The target is NusB, a transcription antitermination protein from a Rhodospirillaceae bacterium. Its binding site spans helices and loops that mix hydrophobic and polar side chains. The structures and binding effects described here are computed and await experimental confirmation.

Target sequence: MTQQNEKATGGSFAAKRLTRLVAVQALYQASYDEEDLGTILKRCLSESDAILNDEESGGERIGEKPDAQLLSQITQGVTQHRAALEEILAGALSEKFSAGRMEILLKTILLAGVFELHHHAEIPAGVIISDYVDVTHAFFNTKEPGLVNAVLDRLAKALRS

Starting antibody Fv: VH: EVQLVESGGGLVKPGGSLKLSCAASGFGKFLTLISWVRQTPEKRLEWVATIMLLIDNKYYPDSVKGRFTISRDNAKNSLYLQMSSLRSEDTAMYYCARLLLLGGGNYFFYYWGQGTSVTVSS VL: EIVLTQSPALMAASPGEKVTITCSVSLSVSRLRLFWYQQKSETSPKPWIYGTSNLASGVPVRFSGSGSGTSYSLTISSMEAEDAATYYCQQGTVDTYTFGGGTKLEIK

Predicted complex (target, then binder):
């Protein structure tokens, strides 16, 4: 059935949501490829721009451009603070979800969300949560967006109080 | 520039097998979904397989599940559709298509190849 | 399972006529997940309308799309000869995609 509890958009990403999507992809690839993060980011930006700015696709409606500063902040921040972020995340998950059941991409989304909730205090928590729920929808269509919303909402209350 | 070129179609007997290829330029992992969509002689469009390259997830409709397998070869910038246990209703033009993400998990079949023809005839 | 039923299956229109093609969906779907494609003889389908109402690049402004829930439509405000084609609606999520049966539109 059609669900309206996610933030619906008119068929395009805003620049900040695209940036968060690119950040998640880059972090996910970095966990497997052992490639330099800078190289991964350059490739992700190039591939993202090509998808969103293709002349035949009407570029501007699909071709929002990522915010390079935000992208760097998220990817470097998650990498630099990984152990602390994992500890924060583990505290918000039930025991039955913490031990190897979580798909790695889903965990990456949550870590990026936790990072921004903790380190980007100037951004309203609702904006961060809504954008990472939207990012989750690019990859999953069942329980995962609801899980991301619930976990990040719980952590926002703990981290922003 | 995105280009998709299908090959490997042909005539095959019921119960046989065939492997289709799709050469895809710009073959990266960033949010790239590539699908096979077929068009029957009656002009119906039917989705057949999708691969999400980032996490290597593969999806199929029930009509082909267990008989068709989508796969990729990053070294050759190619995708494949391995078809087995072919039936007369699998006769179609097979297109390779690249999907474009439009926020909220909404994927649009934006880039299409020219197709390769498969005929299953007893 | 979601079934898309297009109506009519076949129609003809004179130049200048308004044309409306409908797509009925067996279960309510998000209007953001409803798409249209145009296909001319001997060619691949082309992206035409996305998210119910947004025109793809190069689509003439005489085309429009509307709808919600179980009922969607594609409209041509003033038919032109180049608009003769088959139109398909489609819905889906990341793991499942379904097309309508098509509407063949001919010029009189």

Numbering is sequential along each chain. Binder residues are marked VH or VL; all others are the target's. Each variant is compared with the parent sequence, the best design so far.

True or false: the variant with VH K29S, L54M and Y110F plus VL S30G is predicted to bind less tightly than the parent sequence.

Result: True, far less tightly, with no reliable pose. In the parent, VH Leu54 rests against Gln25, Tyr28, Gln29 and Phe139, while VH Tyr110 hydrogen-bonds to the backbone of Glu56 and Ser57 through a hydroxyl that phenylalanine lacks. The other two positions make little or no contact. No single substitution can be blamed.

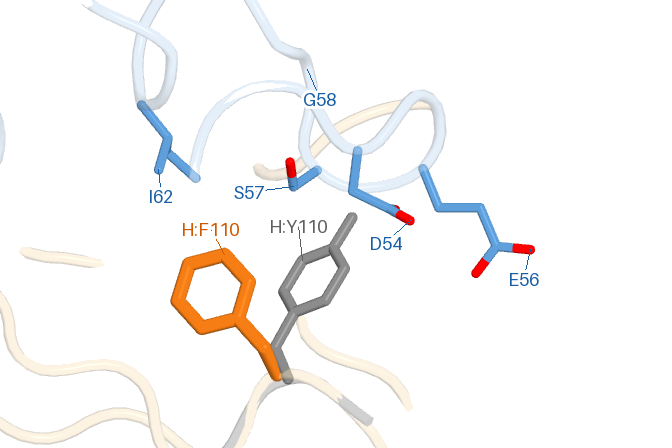
VH Y110F, overlaid on the parent pose near target Asp54, Glu56 and Ser57, with the old side chain gray, the new one orange and target residues blue. Dashes in these pictures mark polar contacts in a single prediction; the discussion ignores those that don't recur across predictions.

Is the VH Y110L plus VL T93L variant expected to bind less well than the parent sequence?

Result: Yes, far less well, and its placement is uncertain. Leucine side chains cannot make the hydrogen bonds from VH Tyr110 to the target backbone or from VL Thr93 to Asn141. Either loss could matter.

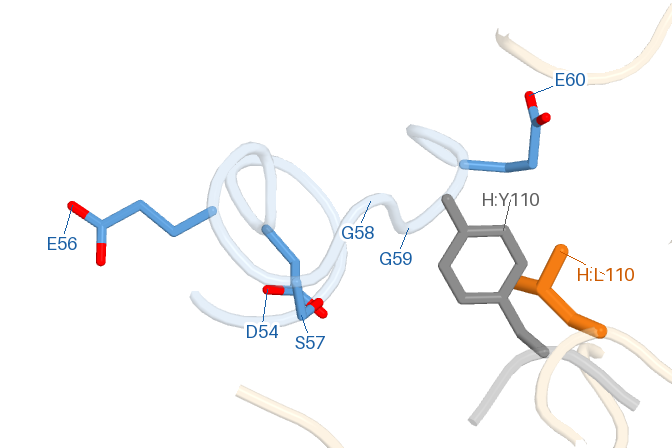
VH Y110L beside target Asp54, Glu56 and Ser57.

Is the VH K29F and L54M variant a worse predicted binder than the parent sequence?

Result: Yes, much worse, with no dependable pose. VH Lys29 only grazes Glu47, but phenylalanine adds a rigid ring there, while flexible methionine replaces the well-packed VH Leu54 in CDR-H2. Their effects cannot be separated.

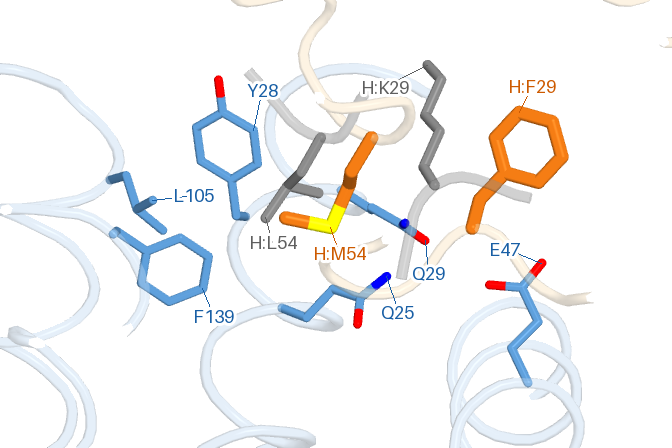
VH K29F and L54M, overlaid on the parent pose near target Gln25, Tyr28, Glu47 and Phe139.

Say whether VH I55L hurts or helps predicted binding.

Result: It hurts greatly, leaving no trustworthy pose. VH Ile55 fits against Tyr28 and Leu105. Leucine is equally large but branches farther from the backbone, suggesting that shape matters here as well as hydrophobicity.

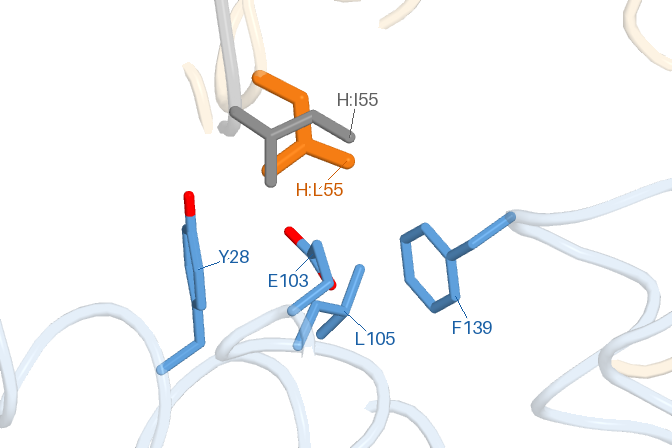
VH I55L beside target Tyr28, Leu105 and Phe139.

True or false: VH L31Y with M52L weakens modelled binding.

Result: True, severely, and the pose becomes uncertain. VH Leu31 lies against Leu21, and VH Met52 against Phe139. A bulkier tyrosine might crowd the surface, but neither substitution is tested alone.

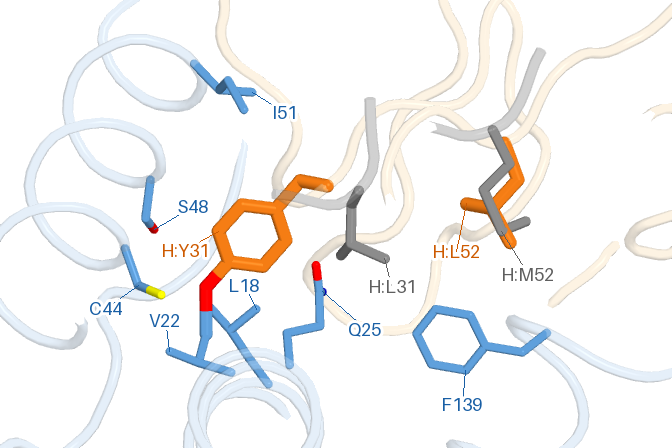
VH L31Y and M52L near target Val22, Gln25 and Phe139.

Is the VH L54M and Y110Q variant expected to bind less well than the parent sequence?

Result: Yes, far less well, without a reliable pose. Glutamine can hydrogen-bond but lacks the ring that VH Tyr110 lays against Glu56 and Ser57. L54M has now featured in three large losses, which makes it suspect, although it always has company.

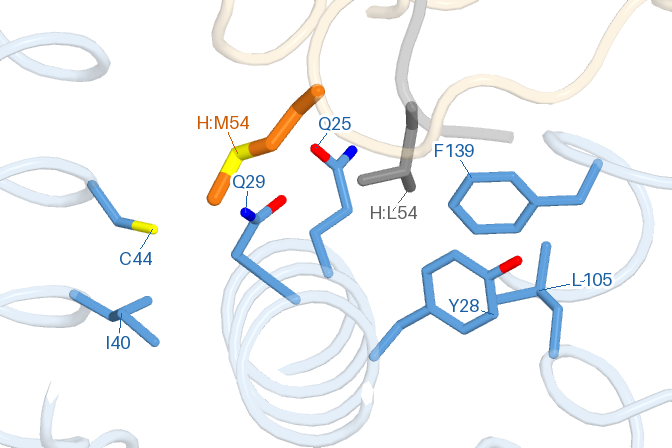
VH L54M among target Gln25, Tyr28, Gln29 and Phe139.

Is the VL D95H variant a worse predicted binder than the parent sequence?

Result: Yes, much worse, with no settled pose. VL Asp95, in CDR-L3, hydrogen-bonds to Asn141. Histidine is also polar, but its larger ring probably cannot reproduce the short carboxylate's geometry.

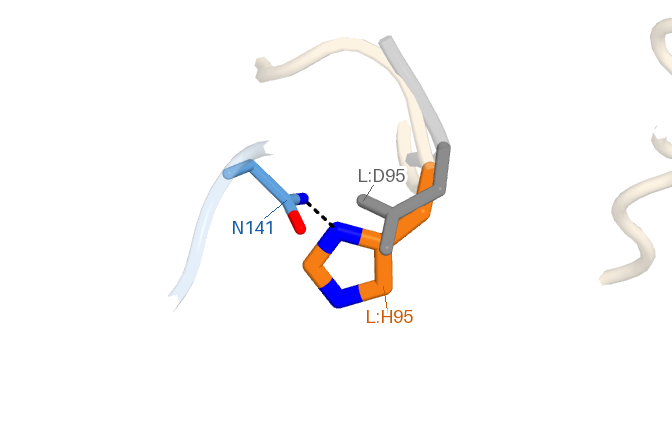
VL D95H beside target Asn141.

Say whether VH L101Y hurts or helps predicted binding.

Result: It helps. In CDR-H3, VH Leu101 packs against Ala138; tyrosine keeps that contact and also reaches Leu21, so its ring plausibly fills more of the surface. The pose shifts, and VH Tyr110 gains a hydrogen bond to Glu60. This variant becomes the parent sequence.

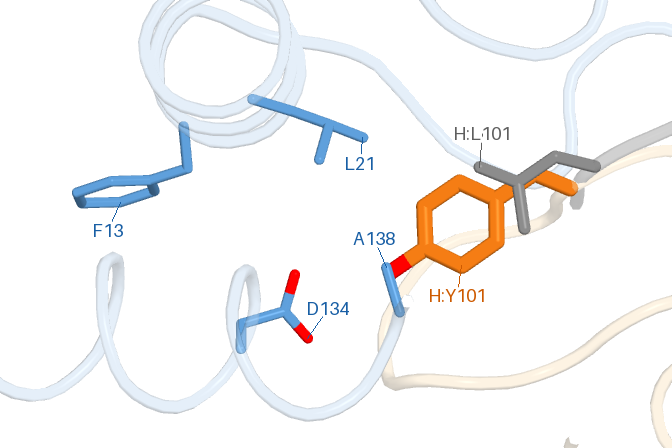
VH L101Y among target Phe13, Leu21, Asp134 and Ala138.

True or false: the VH R98F, Y101A, L102W and G105Y variant is predicted to bind less tightly than the parent sequence.

Result: True, far less tightly, with no credible pose. Alanine removes the ring touching Leu21 and Ala138. Meanwhile, aromatics replace VH Arg98 against Ile51, VH Leu102 against Ile62, and VH Gly105 near His137. Lost packing and crowding are both possible causes.

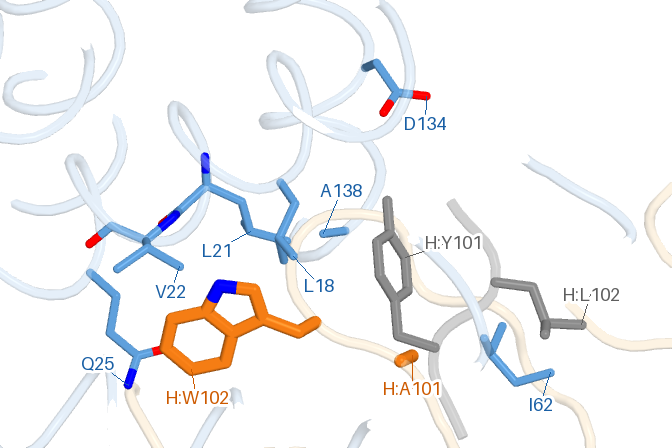
VH Y101A and L102W, overlaid on the parent pose near target Leu21, Ile62 and Ala138.

Is the VH L102F and Y110F variant expected to bind less well than the parent sequence?

Result: No, it binds better in the model. VH Phe102 only brushes Ile62, and VH Phe110 gives up the Glu60 hydrogen bond to rest on Ser57. The pose shifts, bringing VL Arg31 against His137, VL Tyr50 against Ile62 and VL Thr93 against Asn141, while other VL contacts lapse. The gain may come from this repositioning, and it shows that the hydroxyl at VH 110 is dispensable here. Both substitutions are carried forward.

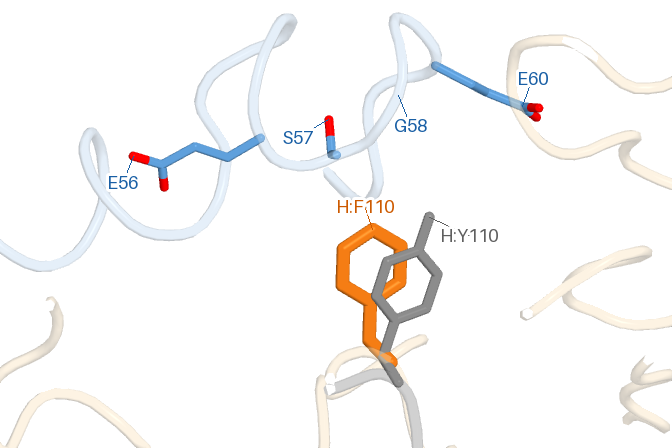
VH Y110F near target Glu56, Ser57 and Glu60.

Is the VH Y101G variant a worse predicted binder than the parent sequence?

Result: Yes, much worse, and no clear pose remains. VH Tyr101 now packs against Leu21 and Ala138 and hydrogen-bonds to both the side chain and backbone of Asp134. Glycine offers none of this and may also loosen the loop.

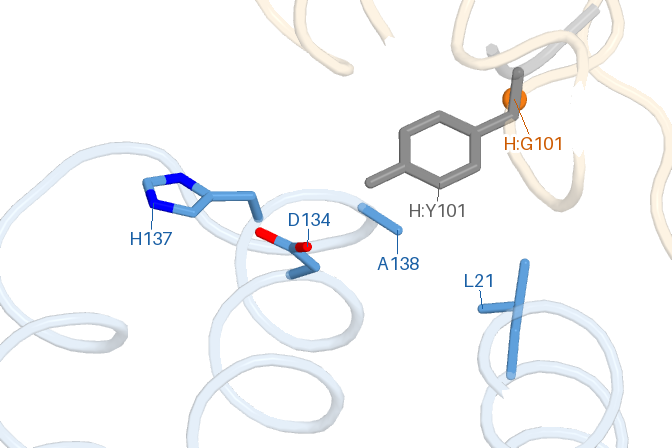
VH Y101G near target Leu21, Asp134 and Ala138.

Say whether VH Y101L with VL N54R hurts or helps predicted binding.

Result: It hurts. VH Leu101 scarcely reaches Leu21 and Ala138 and makes no bond to Asp134. The VH Gly104 backbone bond to Asp134 and the VL Arg31 contact with His137 also disappear. Neither residue at VL 54 holds a steady contact, so losing the tyrosine is the likelier cause.

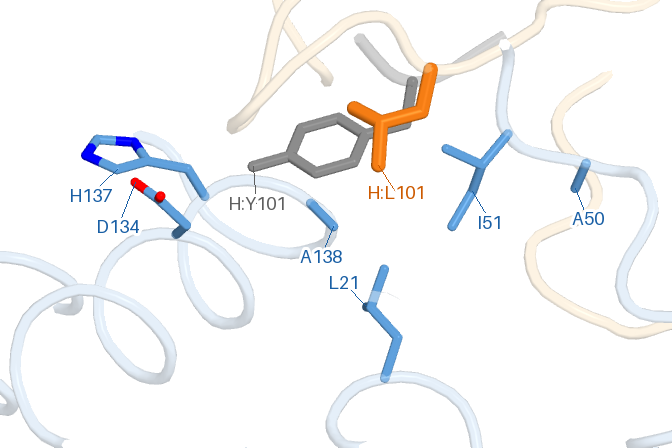
VH Y101L near target Leu21, Asp134 and Ala138.

True or false: VH G105H weakens modelled binding.

Result: True, severely, leaving the pose uncertain. VH Gly105 only skims Asp134 and His137, so lost contacts explain little. The loop may need glycine's flexibility or lack room for a ring.

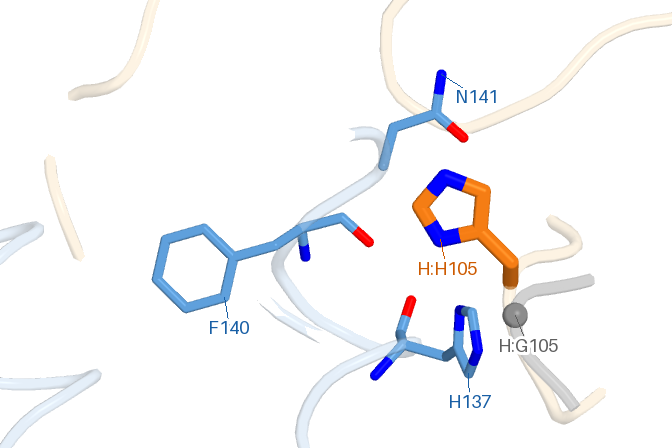
VH G105H near target His137, Phe140 and Asn141.

Is the VL D95E variant expected to bind less well than the parent sequence?

Result: Yes, less well. Glutamate still touches Asn141 but bonds to its backbone, and the longer side chain puts negative charge near Glu144. Repulsion is a plausible cost. Contacts also rearrange elsewhere, with VH Leu31 losing a backbone bond to Gln25.

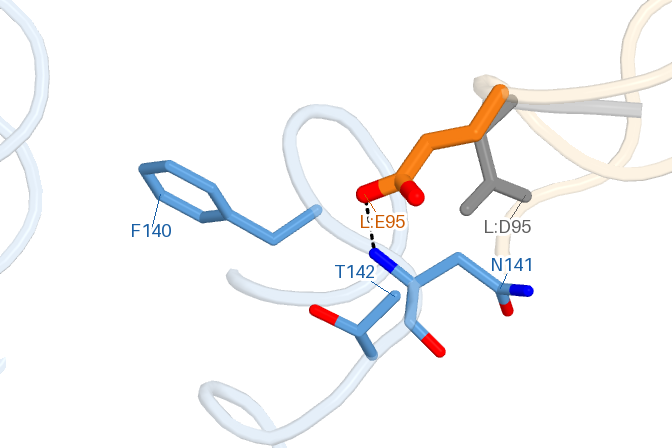
VL D95E beside target Phe140, Asn141 and Thr142.

Is the VH K29S, M52L, K58I and F108L variant a worse predicted binder than the parent sequence?

Result: No, it is better. VH Ser29 keeps the backbone bonds to Gln25 and Glu47, and its hydroxyl adds a bond to Glu47. VH Leu52 still packs against Phe139, VH 58 stays clear of the target, and VH 108 loses contact with Ile62. Elsewhere, VH Asp56 gains a salt bridge to Arg101, and VH Tyr101 trades Leu21 for His137. The new polar contacts may help, but the credit is shared. All four are carried forward, including K29S and M52L, which earlier appeared in losing combinations.

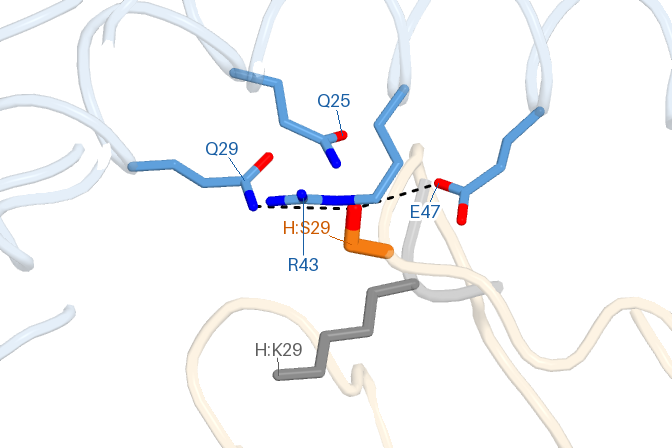
VH K29S near target Gln25, Arg43 and Glu47.

Say whether restoring starting residues through VH S29K, Y101L, F102L and F110Y hurts or helps predicted binding.

Result: It hurts greatly. VH 29 retains only its backbone bond to Glu47, VH 101 loses its bonds to Asp134, and VH 102 leaves Gly11 and Ser12. VH Tyr110 hydrogen-bonds to Asp54, but that evidently does not compensate.

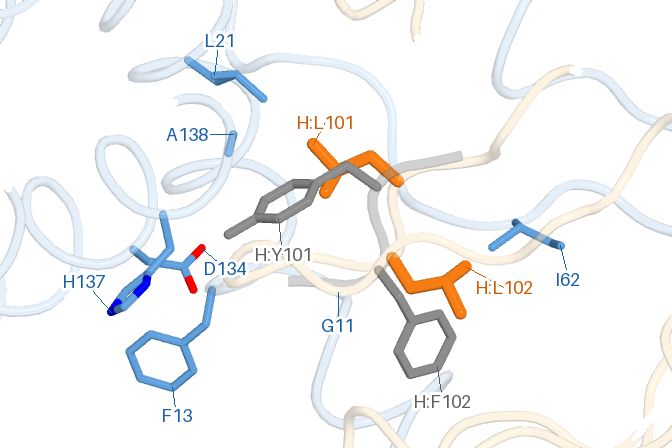
VH Y101L and F102L near target Gly11, Phe13, Asp134 and Ala138.

True or false: the variant with VH G104R and Y111H plus VL N54H and T93N is predicted to bind less tightly than the parent sequence.

Result: True, far less tightly. VH Arg104 loses glycine's backbone bond to Asp134 and sets positive charge near Arg17, a plausible penalty, though not an isolated one. VH His111 bonds to Asp54, VL Asn93 preserves the Asn141 contacts, and VL 54 remains peripheral. Backbone bonds from VH Ser29 and VH Leu31 to Gln25 also disappear.

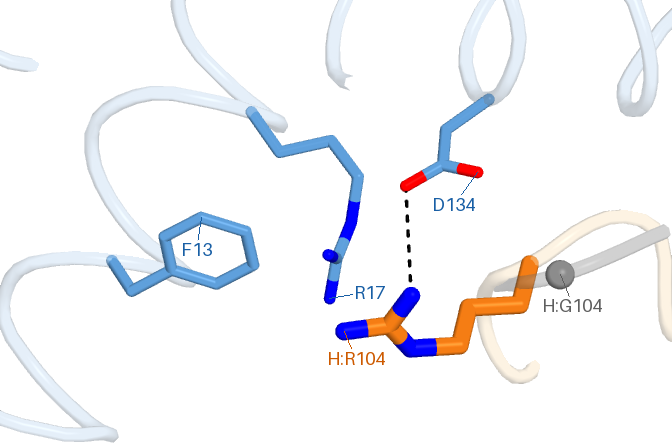
VH G104R near target Phe13, Arg17 and Asp134.

The best design overall carries VH K29S, M52L, K58I, L101Y, L102F, F108L and Y110F, with VL unchanged. Its predicted binding is far better than the starting design's, and its interface is modelled with confidence.

Final sequence: VH: EVQLVESGGGLVKPGGSLKLSCAASGFGSFLTLISWVRQTPEKRLEWVATILLLIDNIYYPDSVKGRFTISRDNAKNSLYLQMSSLRSEDTAMYYCARLLYFGGGNYLFFYWGQGTSVTVSS VL: EIVLTQSPALMAASPGEKVTITCSVSLSVSRLRLFWYQQKSETSPKPWIYGTSNLASGVPVRFSGSGSGTSYSLTISSMEAEDAATYYCQQGTVDTYTFGGGTKLEIK

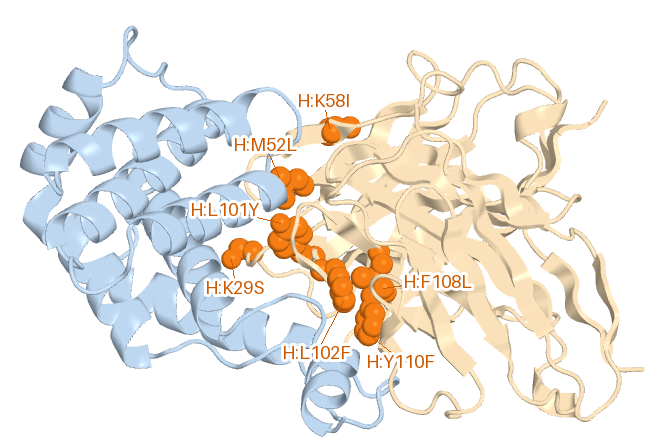
The final complex, with the target pale blue, the binder pale orange and side chains that differ from the start as orange spheres.

What does this target want from a binder? The predictions favor a hydrophobic core: VH Phe30 against Leu21 and Val22, and VH Leu52, VH Leu54 and VH Ile55 across the patch formed by Tyr28, Leu105 and Phe139. In CDR-H3, they favor tyrosine at VH 101, which combines packing on Ala138 with hydrogen bonds to Asp134. Phenylalanines at VH 102 and VH 110 are favored as a pair.

Around this core, the preferred design places short polar side chains: VH Ser29 at Glu47, VH Asp56 at Arg101, and VL Thr93 and VL Asp95 at Asn141. The predictions argue against shrinking VH Tyr101, reshaping VH Ile55, lengthening VL Asp95 toward Glu144 or adding bulk at VH Gly105. More tentatively, they discourage methionine at VH 54 and positive charge at VH 104, near Arg17.